Interviewer: The target is an HAD family hydrolase from Synergistaceae: MIKLFAMDVDGTLTDGGIYMDGSGNELKRFDVQDGQGIALLLRSGVKVVFISGRYSAPTQQRGDNLKISRCINGTDDKLRDLRSLTAEWGITAAETAYAGDDTPDIECIKWSGVGFAVANAHPSVIACADYVTDRCGGRGAVRECADRIIRLNSGEDR

The starting minibinder is: GFVELEVTEQLDDDYYRIVLELPDGSKVPFPVPADDFVDGEAEEVLVATDADGDVYEFNARVRR

All structures and outcomes here are computed predictions, not measurements.

What happens on changing the binder's leucine 22 to phenylalanine?

Designer: Predicted binding is weaker. Leu22 rests against target Asn25, but the mutant cannot be placed reliably, so what the ring does is unclear.

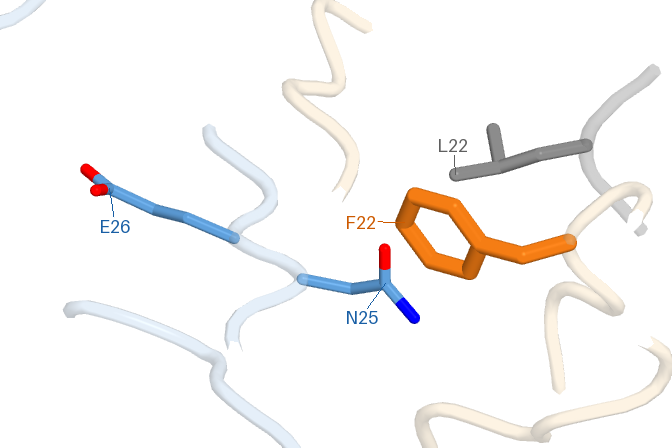
Leucine 22 to phenylalanine near target Asn25 and Glu26, with the old side chain gray, the new one orange and target residues blue. Throughout, dashed lines are the polar contacts of just the one model drawn; a bond that most other predictions lack is treated as absent in the text.

Interviewer: And valine 47 to threonine?

Designer: Computed binding goes down sharply. Val47 makes a backbone hydrogen bond with target Lys28 and nestles against target Phe30, Pro58 and Gln61. A hydroxyl may suit that partly nonpolar patch poorly, though the mutant's pose is uncertain.

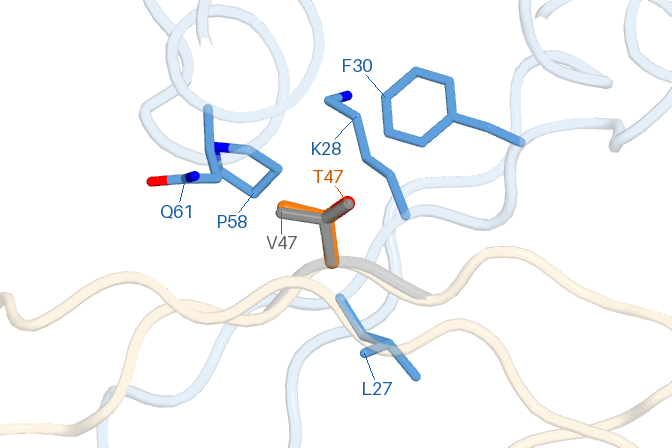
Valine 47 to threonine, with target Lys28, Phe30, Pro58 and Gln61.

Interviewer: What about aspartate 24 to asparagine, proline 29 to alanine and threonine 49 to serine together?

Designer: Predicted binding is greatly improved, making this the best design so far. Binder positions 24 and 29, previously without steady contacts, now graze target Asn25 and Tyr19, respectively. Ser49 keeps the backbone bond to target Glu26 and the contact with Pro58, but leaves Ala57. Binder Val55 now reaches that alanine, while Val28 gains target Tyr19 and Ala51 gains target Gly24. This mutant alone cannot apportion the credit.

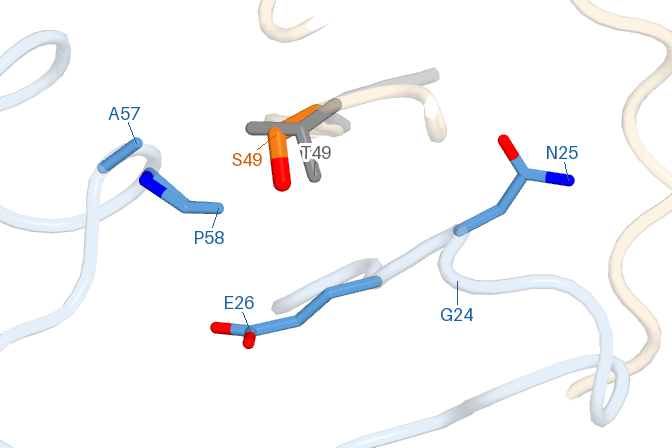
Threonine 49 to serine, with target Glu26, Ala57 and Pro58.

Interviewer: With those carried forward, what does valine 47 to threonine do?

Designer: Again, predicted binding is much weaker. Thr47 retains the backbone bond and target Phe30 and Pro58, but both it and binder Glu57 stop packing against target Gln61. Since threonine and valine are similar in shape, polarity is the likely problem.

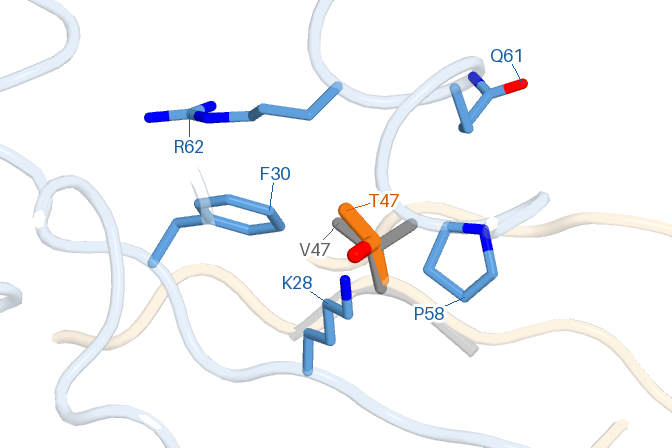
Valine 47 to threonine, with target Phe30, Pro58, Gln61 and Arg62.

Interviewer: Serine 49 to asparagine?

Designer: That is predicted to diminish binding. The backbone bond to target Glu26 survives, but the side chain trades target Pro58 for Ala57, and binder Glu57 loses its packing against target Gln61. Asparagine may be too large here.

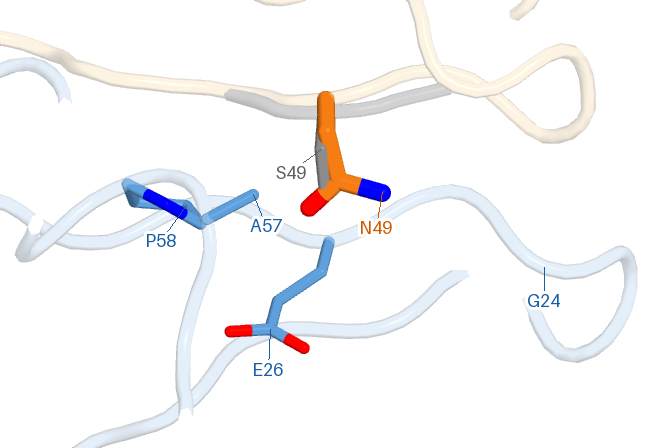
Serine 49 to asparagine, with target Glu26, Ala57 and Pro58.

Interviewer: How does glutamate 43 to lysine fare?

Designer: Predicted binding is essentially unchanged, so glutamate stays. Either residue only brushes target Val32, which may explain why reversing the charge matters little.

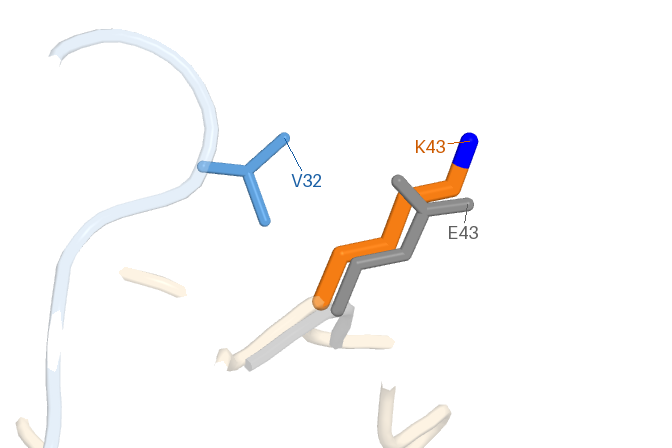
Glutamate 43 to lysine, beside target Val32.

Interviewer: And phenylalanine 30 to methionine?

Designer: Computed binding holds about level. Methionine keeps the ring's contacts with target Tyr19 and Leu27 and adds Arg29, while binder Leu46 loses target Leu27. Either hydrophobic residue seems to serve, and phenylalanine stays.

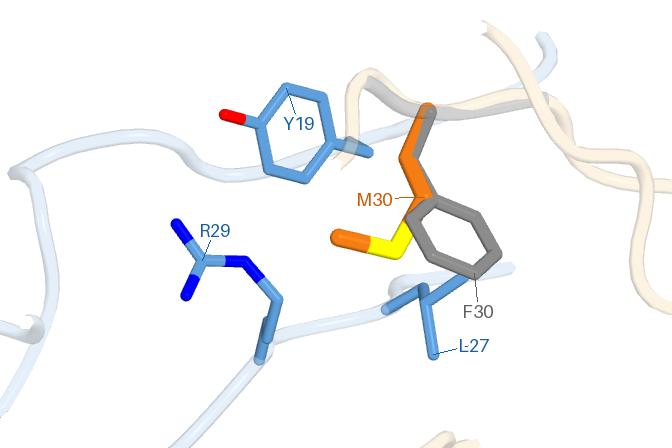
Phenylalanine 30 to methionine, with target Tyr19, Leu27 and Arg29.

Interviewer: What about combining alanine 29 to methionine, alanine 48 to leucine and aspartate 50 to valine?

Designer: The mutant is predicted to bind more weakly. Ala48 sits against target Leu27, whereas leucine only skims that strand. Met29 loses a faint contact with target Tyr19, and position 50 stays marginal. Binder Leu20, Ser26 and Val55 also lose contacts. Crowding at 48 is plausible, but that substitution is not isolated.

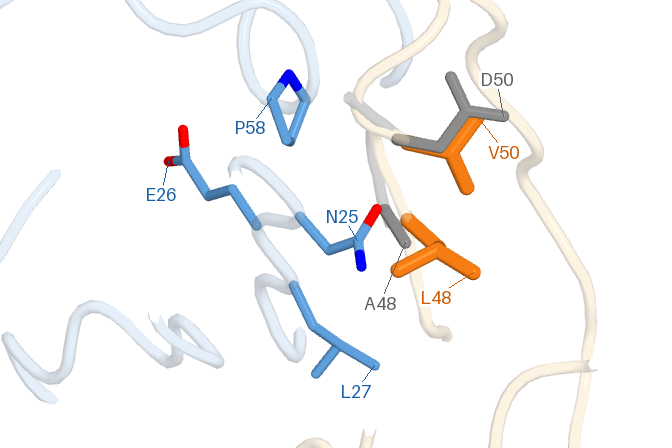
Alanine 48 to leucine and aspartate 50 to valine, with target Asn25, Glu26 and Leu27.

Interviewer: Lysine 27 to glutamine?

Designer: Predicted binding is about the same, and lysine stays. Both residues hardly reach target Asp21, so the charge probably contributes little.

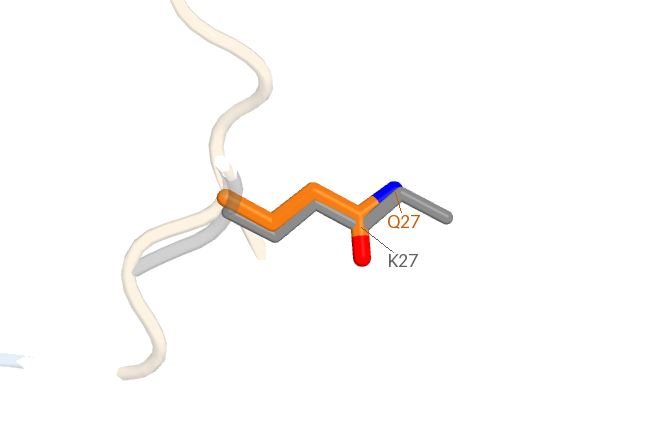
Lysine 27 to glutamine, with no target residue near enough to draw.

Interviewer: What does valine 28 to isoleucine do?

Designer: It is predicted to boost binding and joins the best design so far. Valine contacts target Tyr19 and Leu27; isoleucine keeps both and extends to Asn25 and Glu26. Its extra carbon probably fills spare room while preserving the branched shape that strands favor.

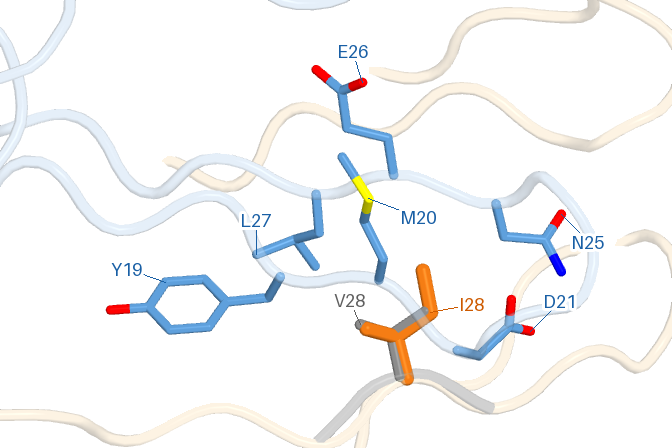
Valine 28 to isoleucine, with target Tyr19, Asn25, Glu26 and Leu27.

Interviewer: And glutamate 44 to methionine?

Designer: Computed binding goes up, and this is carried forward too. Glutamate forms a salt bridge with target Arg29; methionine gives that up but still lies against the arginine, perhaps suiting its hydrocarbon stem better. Binder Pro33 loses target Arg29, and binder Asp36 replaces Asp35 as the salt-bridge partner of target Arg139, so the gain may be partly indirect.

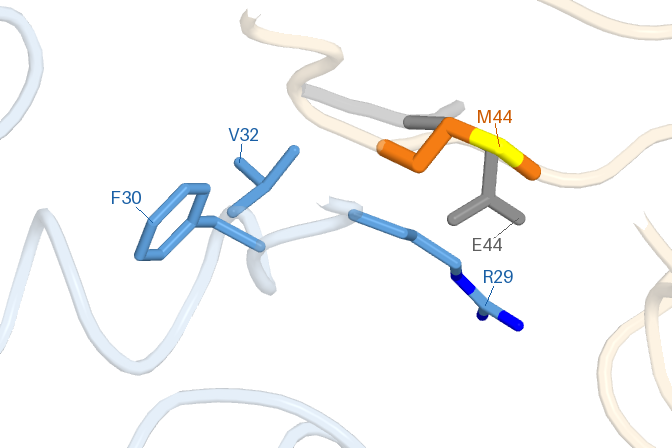
Glutamate 44 to methionine, with target Arg29, Phe30 and Val32.

Interviewer: How about leucine 46 to arginine, alanine 48 to glycine and alanine 51 to valine?

Designer: Predicted binding is greatly reduced. Beforehand, Leu46 contacts target Leu27 and Arg29, Ala48 meets that same leucine, and Ala51 touches target Gly24 and bonds to Asn25. The mutant has no dependable pose. Arginine could repel target Arg29 and glycine could loosen the strand, but both ideas are conjecture.

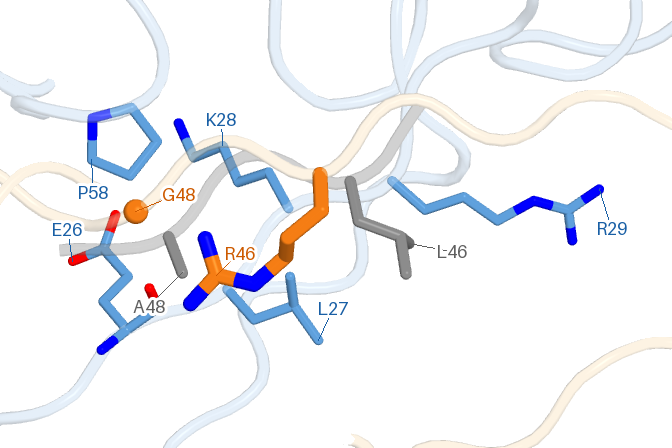
Leucine 46 to arginine and alanine 48 to glycine, overlaid on the earlier design's pose near target Leu27 and Arg29.

Interviewer: And glutamate 43 to methionine, valine 45 to methionine and alanine 48 to tyrosine?

Designer: This mutant is predicted to bind far more weakly. Position 43 remains peripheral. Met45 keeps target Phe30 and Arg62 but loses Val32, and Tyr48 makes only glancing contacts where alanine fits against target Leu27. Binder Ser26, Leu46 and Val55 lose contacts too, although Glu57 gains a hydrogen bond to target Asn65. Added bulk may disturb the paired strands, but no single substitution can be blamed.

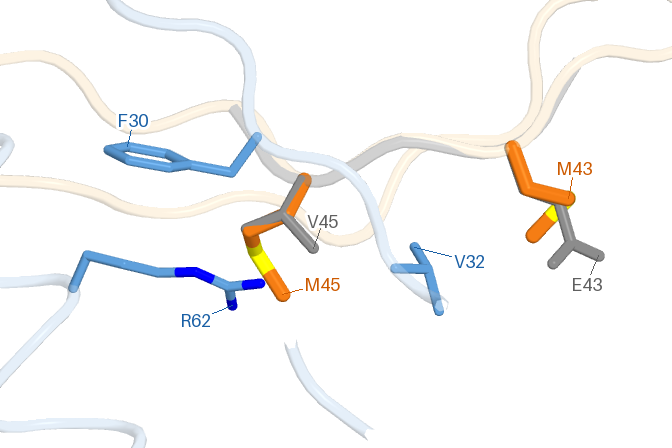
Valine 45 to methionine and glutamate 43 to methionine, with target Phe30, Val32 and Arg62.

Interviewer: What happens with serine 49 to threonine, the starting residue?

Designer: Computed binding goes down. The backbone bond to target Glu26 persists, but Thr49 loses target Pro58, and binder Val55 loses target Ala57. Together with the asparagine result, this suggests that a small residue fits best, and that serine contributes to the earlier combined gain.

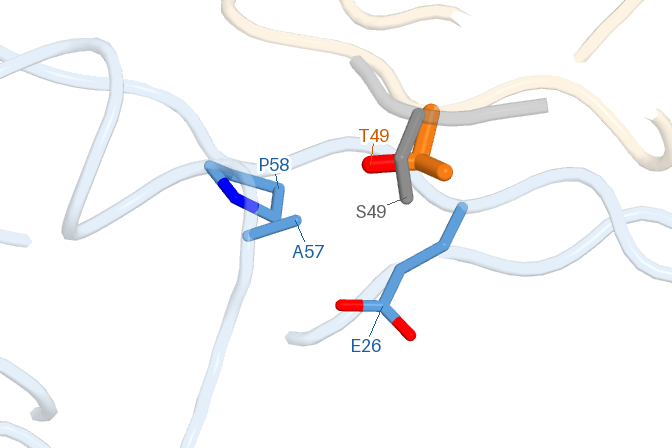
Serine 49 to threonine, with target Glu26, Ala57 and Pro58.

Interviewer: Proline 33 to glutamine?

Designer: Predicted binding hardly moves, so proline stays. Both lean on target Arg139, and glutamine adds a hydrogen bond to it, which may merely replace one with water.

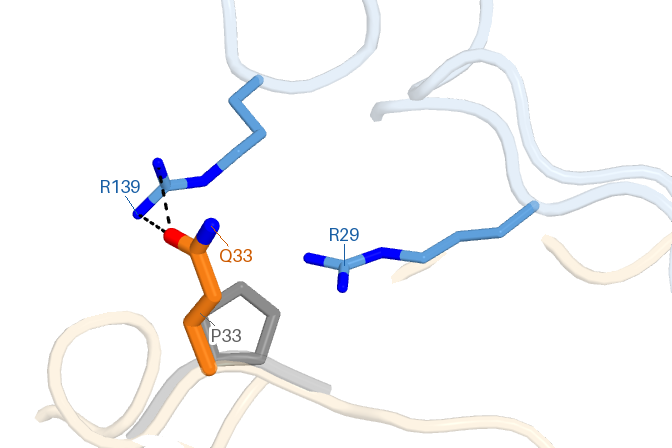
Proline 33 to glutamine, with target Arg29 and Arg139.

Interviewer: How does valine 45 to isoleucine fare?

Designer: Computed binding is roughly unchanged, and valine stays. Isoleucine preserves the backbone bond to target Phe30 and the packing against Phe30, Val32 and Arg62. Binder Glu43 settles against target Val32 while Glu57 loses its hydrogen bond to target Gln61, possibly an even trade.

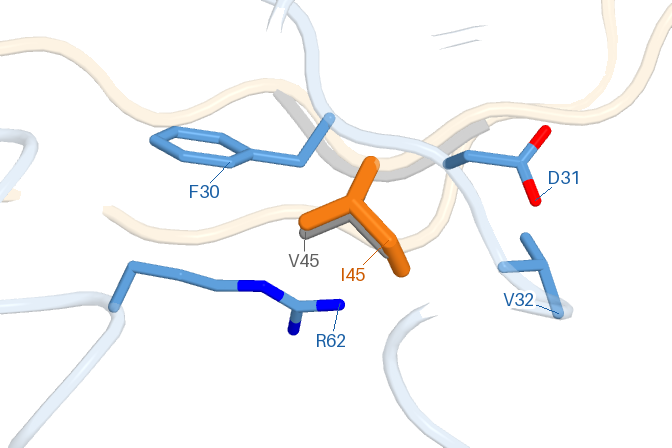
Valine 45 to isoleucine, with target Phe30, Val32 and Arg62.

Interviewer: And valine 47 to leucine?

Designer: Predicted binding is reduced. Leucine touches the same target residues, but binder Glu57 loses its hydrogen bond to target Gln61 and salt bridge to Arg62, and binder Ala51 loses its bond to target Asn25. New hydrogen bonds from binder Asn24 to target Asn25 and from Glu57 to target Asn65 apparently fail to compensate. Shape seems to matter here as well as hydrophobicity.

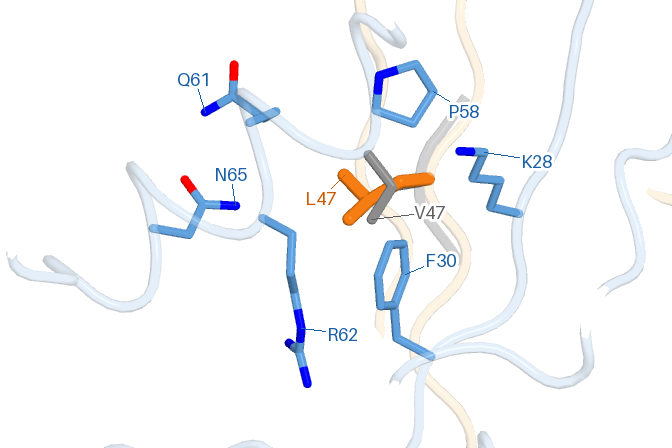
Valine 47 to leucine, with target Phe30, Pro58, Gln61 and Arg62.

Interviewer: What about valine 55 to asparagine?

Designer: Predicted binding stays much the same, and valine is kept. Asn55 holds target Gln61 but loses Ala57, and binder Glu57 loses its hydrogen bond to that glutamine. The contacts do not explain why this costs so little.

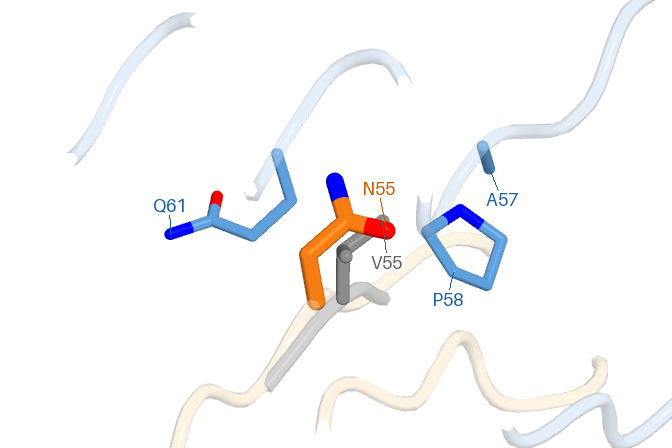
Valine 55 to asparagine, with target Ala57, Pro58 and Gln61.

Interviewer: Alanine 51 to glutamine?

Designer: Computed binding is about equal, so alanine stays. Both touch target Gly24 and make a backbone hydrogen bond to Asn25, contacts that probably depend little on side-chain length.

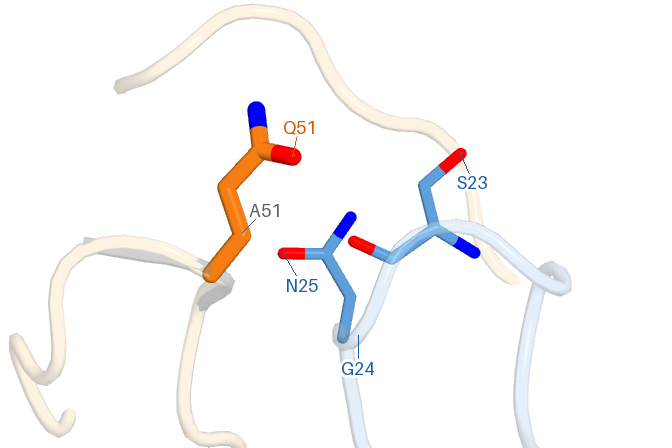
Alanine 51 to glutamine, with target Ser23, Gly24 and Asn25.

Interviewer: Which design is best overall?

Designer: The one combining aspartate 24 to asparagine, valine 28 to isoleucine, proline 29 to alanine, glutamate 44 to methionine and threonine 49 to serine. It is predicted to bind far more tightly than the start, with a confidently modelled interface.

Its sequence is: GFVELEVTEQLDDDYYRIVLELPNGSKIAFPVPADDFVDGEAEMVLVASDADGDVYEFNARVRR

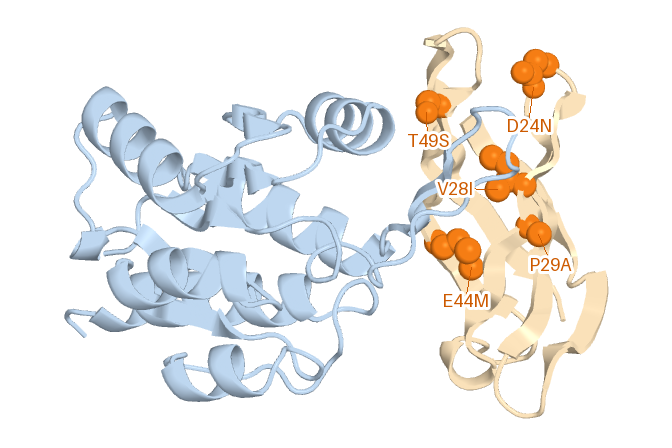
The whole final complex, with the target pale blue, the binder pale orange and side chains that differ from the start as orange spheres.

Interviewer: So what does this target want from a binder?

Designer: The predictions favor a strand whose positions 45, 47 and 49 pair, backbone to backbone, with target Phe30, Lys28 and Glu26. Their side chains face a target helix, and the preferred choices are valine or isoleucine at 45, valine at 47 and a small serine at 49.

Around target Tyr19 and Leu27, they favor a hydrophobic binder surface: isoleucine at 28 and phenylalanine or methionine at 30, alongside Leu20, Pro31, Leu46 and Ala48. Against target Arg29, methionine at 44 is preferred to glutamate. The salt bridges come from binder Asp36, with target Arg29 and Arg139, and binder Glu57, with target Arg62. Binder positions 27, 33, 43, 51 and 55 each tolerate the single substitution tried.

The predictions argue against threonine or leucine at 47 and larger residues at 49. Replacing Ala48 or putting a positive charge at 46 also looks risky, though that evidence comes only from combined substitutions.